Side-chain swaps in a nanobody against a four helix bundle protein

The target is a four helix bundle protein, or possibly one domain of it, from Candidatus Woesebacteria bacterium RBG_13_36_22. The site lies mostly on its helices, where charged and nonpolar side chains mix, and takes in the start of the chain.

Target sequence: MIDCFDEVFDEVNKQLELITVTSEGLAESKERAANFLVVEAVLIEYLRQIDGELAKRSSLKDATFANKINRVAGKNITERKINIATDEEYASIRESFEELDALREWVKGHIKIFENAHIMYRGFSREDR

Starting nanobody: QVQLQESGGGLVQAGGSLRLSCAASGYISSDYYTGWYRQAPGKEREFVAAITDSGTTAYADSVKGRFTISRDNAKNTVYLQMNSLKPEDTAVYYCAAESIRYIFLSYWGQGTQVTVSS

Computed backbone of the complex, before any changes:
Amino acid sequence: MIDCFDEVFDEVNKQLELITVTSEGLAESKERAANFLVVEAVLIEYLRQIDGELAKRSSLKDATFANKINRVAGKNITERKINIATDEEYASIRESFEELDALREWVKGHIKIFENAHIMYRGFSREDR
Amino acid sequence: QVQLQESGGGLVQAGGSLRLSCAASGYISSDYYTGWYRQAPGKEREFVAAITDSGTTAYADSVKGRFTISRDNAKNTVYLQMNSLKPEDTAVYYCAAESIRYIFLSYWGQGTQVTVSS
Repeated sequence: MIDCFDEVFDEVNKQLELITVTSEGLAESKERAANFLVVEAVLIEYLRQIDGELAKRSSLKDATFANKINRVAGKNITERKINIATDEEYASIRESFEELDALREWVKGHIKIFENAHIMYRGFSREDR
Repeated sequence: QVQLQESGGGLVQAGGSLRLSCAASGYISSDYYTGWYRQAPGKEREFVAAITDSGTTAYADSVKGRFTISRDNAKNTVYLQMNSLKPEDTAVYYCAAESIRYIFLSYWGQGTQVTVSS
């Protein structure tokens, strides 16, 4: 599941630092190209797990909203929608969903970064120029 | 430290019913929701159903209308009533309590086998 996030985060940050450090030659550039591709693959698998968790939290958020919307104060649906925003259970579920959604976007951004870094370092290896 | 223990698994014919229980051996705060997951051999673990402290329930599409999750606060136990069982419901079923606030904080049971024969 997602319980290994700290390890993924640390590895991503370590590899990010290498993107701008001059390599010591073609062999090191080739190794970095391979490692960046591995990081990308790990992040893609992590994204799949995040998407599964988001689906569950979305279902809980929608179910909690449906359960509570007719029990909060308000003359009409618009007033009740405003008032449900401060319901502690709904707010907590909504916030956890939003935090996970932000993590999803961070992962997606880094997938793109490492794909581009892989391509760049494959070029630096000089075998295709 | 909370420990979760599943029970009620077994062998059942297609179309039959089973009721799973998940007993907690400690206090689970209202910040947690409790649910069921299942994992068939060679497949990834998938969400089945969840219930919040307030009694709000959610279900995977594949089990809606057939499975019902419920809670008995006096017994500190969550139940999964599984009706109209199909061979594709065959899996190890896991109970989990997951923090709403700390999205990676959870407790898991050891699992109980459910086998649905055709």

Residues are numbered sequentially along each chain, not by an antibody scheme, and CDR1 to CDR3 are the nanobody's binding loops. All structures and binding outcomes here are computed, not measured. Each design makes one swap in the current lead, initially the starting nanobody, which the model cannot place on the target with confidence.

The first design carries I100T in CDR3, and predicted binding is weaker. Neither version has a dependable pose, so no contact explains this. Threonine is smaller and adds a hydroxyl, which may be unwelcome at this position.

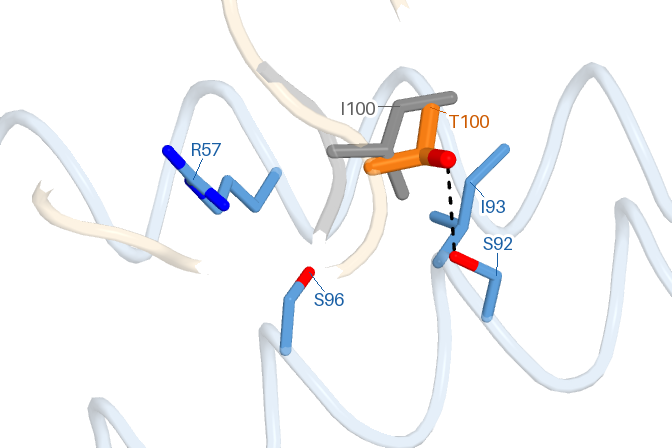
Nanobody swap I100T near target R57, S92, I93 and S96, with the old side chain gray, the new one orange and target residues blue. These views use one predicted model apiece and draw its polar contacts as dashes; the text counts only contacts that most of the models share.

T56Y, in CDR2, comes out behind in the prediction. A small polar side chain becomes a large aromatic one, which may be hard to accommodate, but the pose is uncertain both before and after.

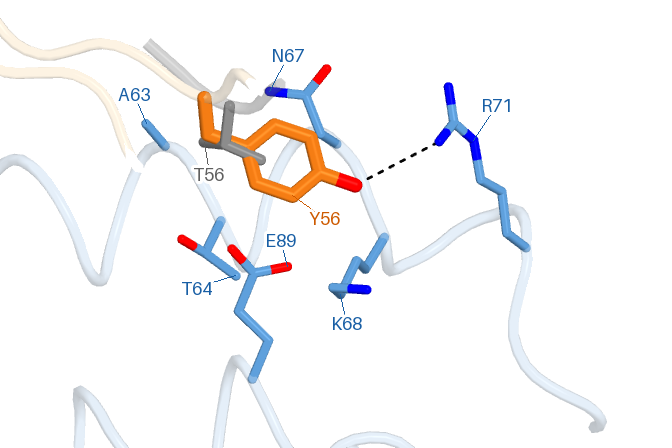
T56Y near target A63, T64, N67 and K68.

With S99Q in CDR3, predicted binding is weaker than for the current lead. Glutamine is longer and more flexible than serine, but without a settled pose the cause remains unknown.

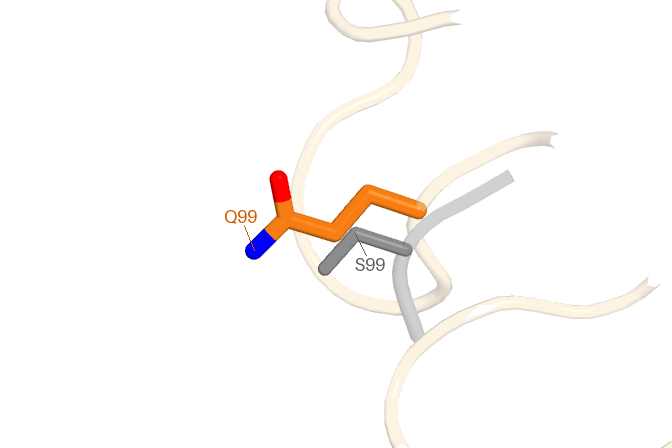
S99Q, with no target residue near enough to draw.

T56I, in CDR2, comes out ahead in the prediction. The nanobody now takes a confident pose, with I56 resting against target A63, T64 and N67. Isoleucine keeps threonine's branched shape while trading the hydroxyl for hydrocarbon. Since tyrosine did not help, this patch seems to suit a compact nonpolar group rather than bulk alone. This design becomes the current lead.

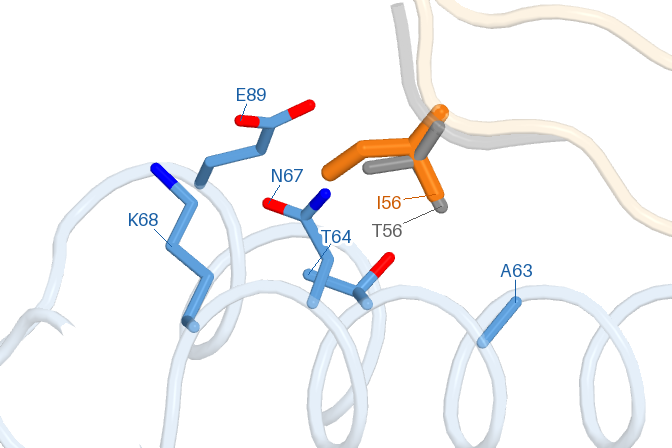
T56I beside target A63, T64 and N67.

Next door in CDR2, T57W makes predicted binding weaker. The threonine only grazes target A63, and with tryptophan the pose becomes uncertain. The large ring may crowd the loop that holds I56.

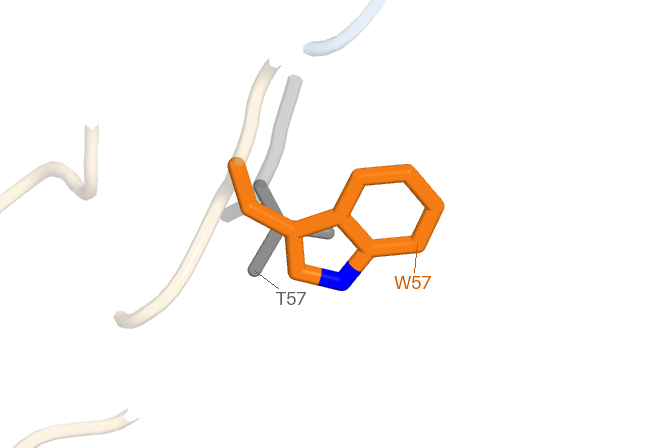
T57W, with no target residue within drawing range.

For R101Y in CDR3, predicted binding is much weaker. The arginine makes only marginal contact with target E99, yet the tyrosine version cannot be placed reliably. So light a contact hardly explains the drop. Attraction between a positive side chain and the nearby acidic surface may matter, since it needs no tight packing.

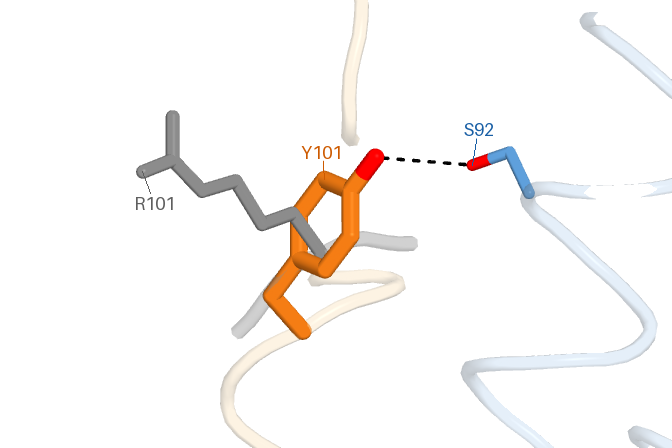
R101Y near target S92.

Y33N, in CDR1, comes out far behind in the prediction. The tyrosine hydrogen-bonds to target K56 and R57 and lies against both of them and L60, whereas asparagine leaves no convincing pose. Lysine and arginine have long hydrocarbon stems on which a ring can rest. Asparagine can form hydrogen bonds too, but probably lacks the reach and flat surface needed here.

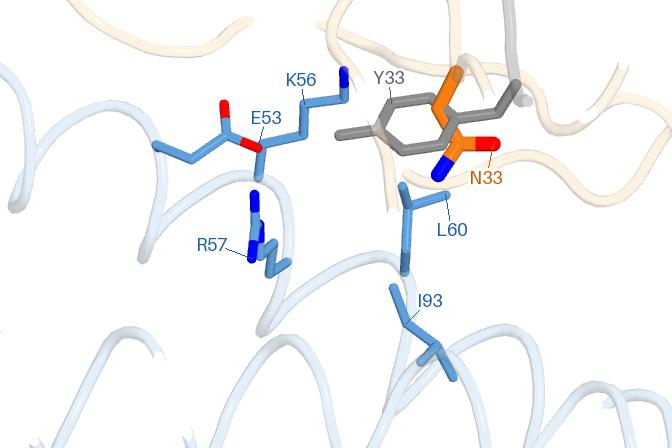
Y33N among target E53, K56, R57 and L60.

A58V, in CDR2, gives stronger predicted binding. Valine touches the same target residues as alanine, S59 and L60, and its extra methyl groups probably fill the space more snugly. The gain comes even though nanobody Y33 stops packing against target R57 and nanobody I103 slips off target E99. The current lead now carries T56I + A58V.

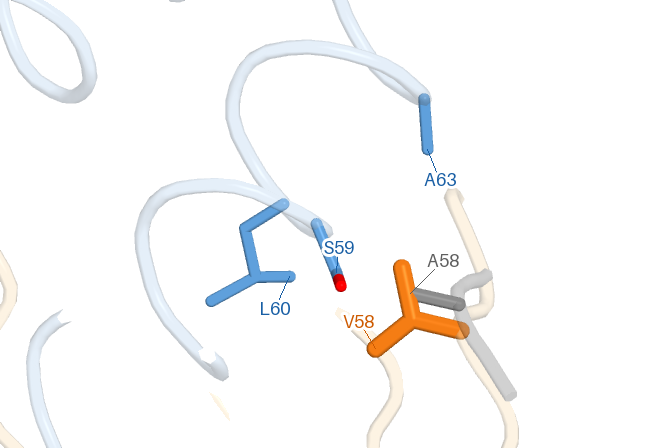
A58V beside target S59, L60 and A63.

With E98P in CDR3, predicted binding is much weaker. The glutamate forms a salt bridge with target K56, despite sitting near the like charge of target E53. With proline, the model has no firm pose. Proline both removes the charge and constrains the backbone, and this swap cannot separate those effects.

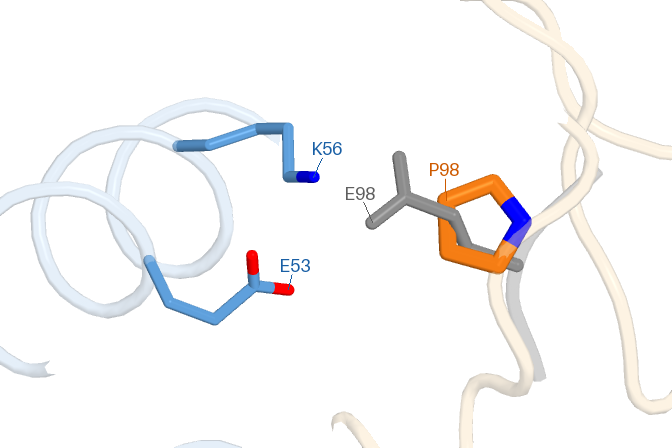
E98P laid onto the earlier design's pose, near target E53 and K56.

L105Y, also in CDR3, leaves predicted binding about the same. Neither side chain keeps steady contact with the target, which probably explains the tolerance. Elsewhere, nanobody T52 meets target L60, and nanobody I103 trades target R57 for E99, with no clear net benefit. The current lead keeps its leucine.

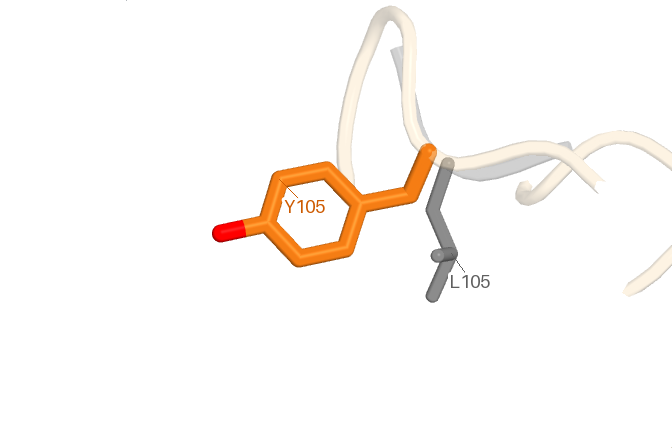
L105Y, with no target residue close enough to show.

The neighboring swap F104L comes out behind in the prediction. Phenylalanine packs against target I2 and L103, while leucine reaches only I2. New contacts elsewhere do not compensate: nanobody Y33 hydrogen-bonds to target R57, and nanobody T52 and I103 touch target L60 and E99, respectively. Being nonpolar seems insufficient here, as it apparently takes the ring to span the patch.

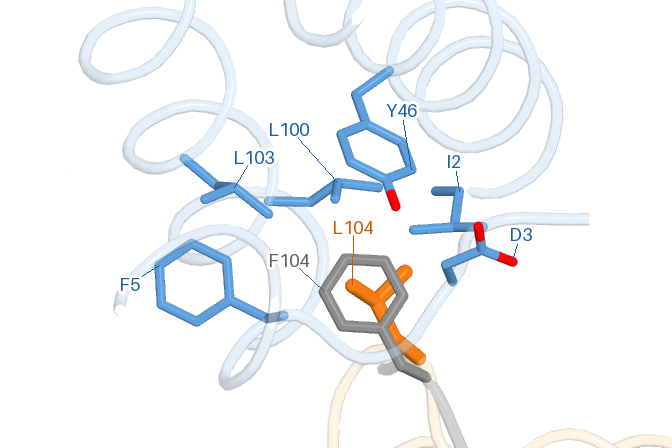
F104L among target I2, F5, Y46 and L103.

Predicted binding is much weaker with S54L in CDR2. The serine hydrogen-bonds to target E89, and the leucine version loses its defined pose. Leucine cannot donate that bond and would put a larger, oily group beside a carboxylate, so both polarity and size may count against it.

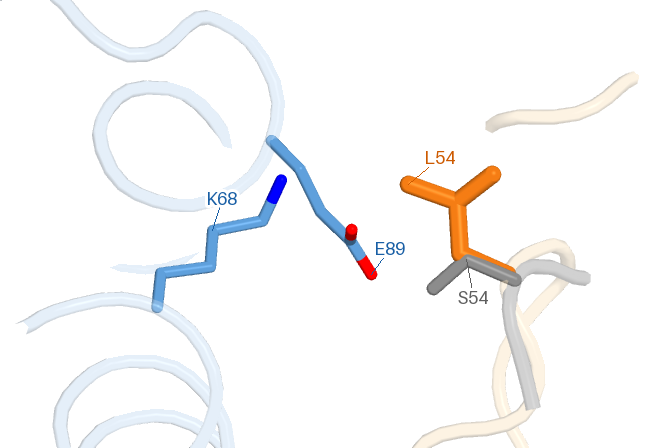
S54L near target K68 and E89.

I100V, in CDR3, comes out ahead in the prediction. Valine keeps isoleucine's packing against target S92 and I93 and its backbone hydrogen bond to R57, and adds one to S96. Nanobody Y33 also regains packing and hydrogen bonding with target R57, and nanobody I103 returns to target E99. The shorter side chain may let the loop settle closer. Threonine is similar in size yet came out behind, which suggests the position should stay nonpolar, although that swap was made in the starting nanobody. The current lead becomes T56I + A58V + I100V.

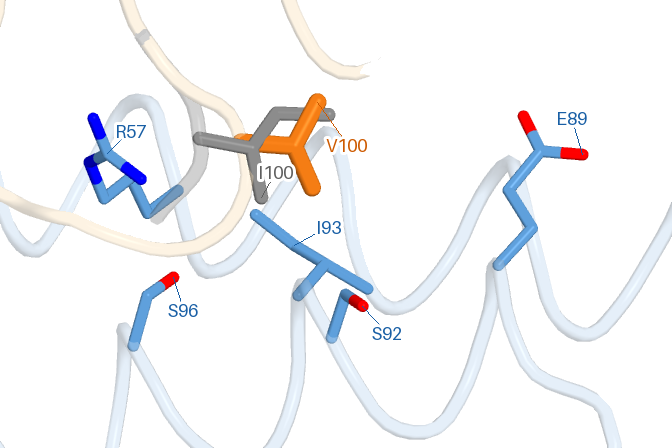
I100V beside target R57, S92, I93 and S96.

Y33K, in CDR1, makes predicted binding much weaker. In the current lead, the tyrosine hydrogen-bonds to target E53, K56 and R57 and packs against K56, R57 and L60. With lysine, no reliable pose remains. Lysine has length but no ring, and brings positive charge toward two positive target residues. Together with Y33N, this points to a need for tyrosine's flat surface and polar tip.

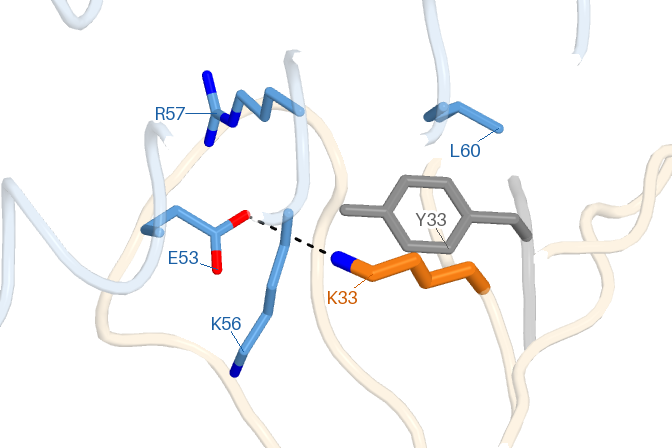
Y33K among target E53, K56, R57 and L60.

S106N, in CDR3, comes out behind in the prediction. Serine just brushes target D3, while asparagine holds no lasting contact, and nanobody E44 in the framework stops packing against target R48. A small shift of the whole nanobody could be responsible, but the local contacts explain little.

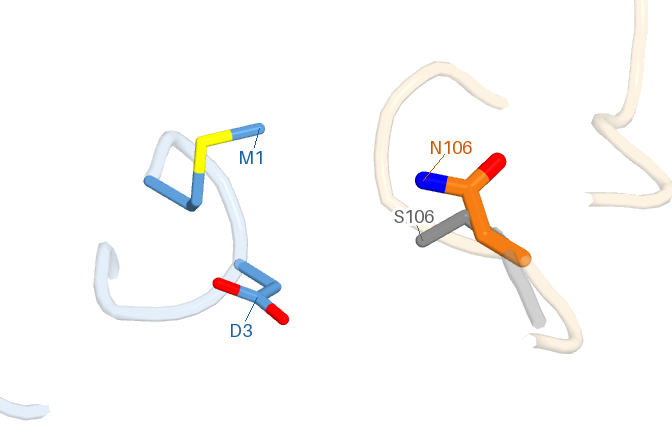
S106N near target M1 and D3.

With F104S in CDR3, predicted binding is weaker. The ring of the current lead touches target I2, F5 and L103, whereas serine has no steady partner, and nanobody I103 also loses target E99. As with leucine, the likely cost is leaving a nonpolar patch less well covered.

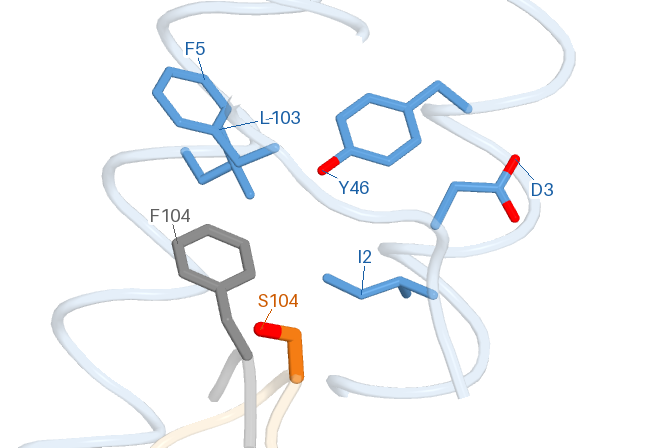
F104S among target I2, F5, Y46 and L103.

The best design overall is T56I + A58V + I100V. Its predicted binding is much stronger than that of the starting nanobody, and the modelled interface is moderately confident.

Final nanobody: QVQLQESGGGLVQAGGSLRLSCAASGYISSDYYTGWYRQAPGKEREFVAAITDSGITVYADSVKGRFTISRDNAKNTVYLQMNSLKPEDTAVYYCAAESVRYIFLSYWGQGTQVTVSS

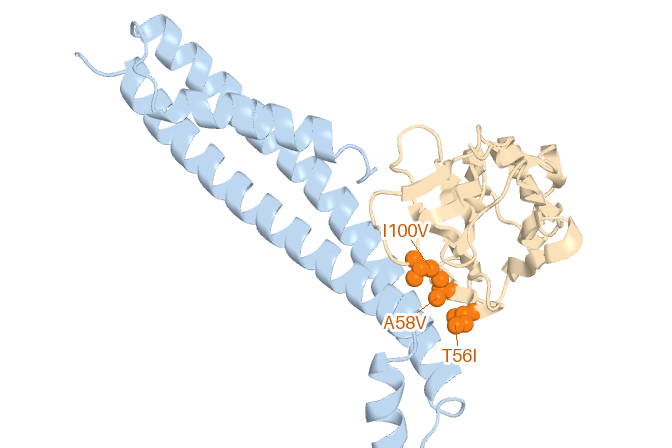
The final complex, with the target pale blue, the nanobody pale orange and the side chains that differ from the start as orange spheres.

Against this target, the predictions favor compact, branched nonpolar side chains on the helix surfaces: nanobody I56 on target A63, T64 and N67, nanobody V58 on target S59 and L60, and nanobody V100 on target S92 and I93. They favor aromatic rings at nanobody Y33, which engages target E53, K56, R57 and L60, and at nanobody F104, which covers target I2, F5 and L103.

They also favor keeping polar partners for the target's charges. In the final model, nanobody S54 hydrogen-bonds to target E89, nanobody E98 pairs with target K56, and nanobody R101 forms salt bridges with target E95 and E99. Other contacts were never tested by a swap, including nanobody I103 on target S96, E99 and L100, and the framework's contacts with target M1, R48 and K56.

In the nanobody, the predictions argue against large rings at positions 56, 57 and 101, threonine at 100, proline at 98, leucine at 54, longer amides in place of S99 or S106, and giving up the ring at 33 or 104. What they favor is a close fit from modest nonpolar changes, with the existing aromatic and charged contacts left intact.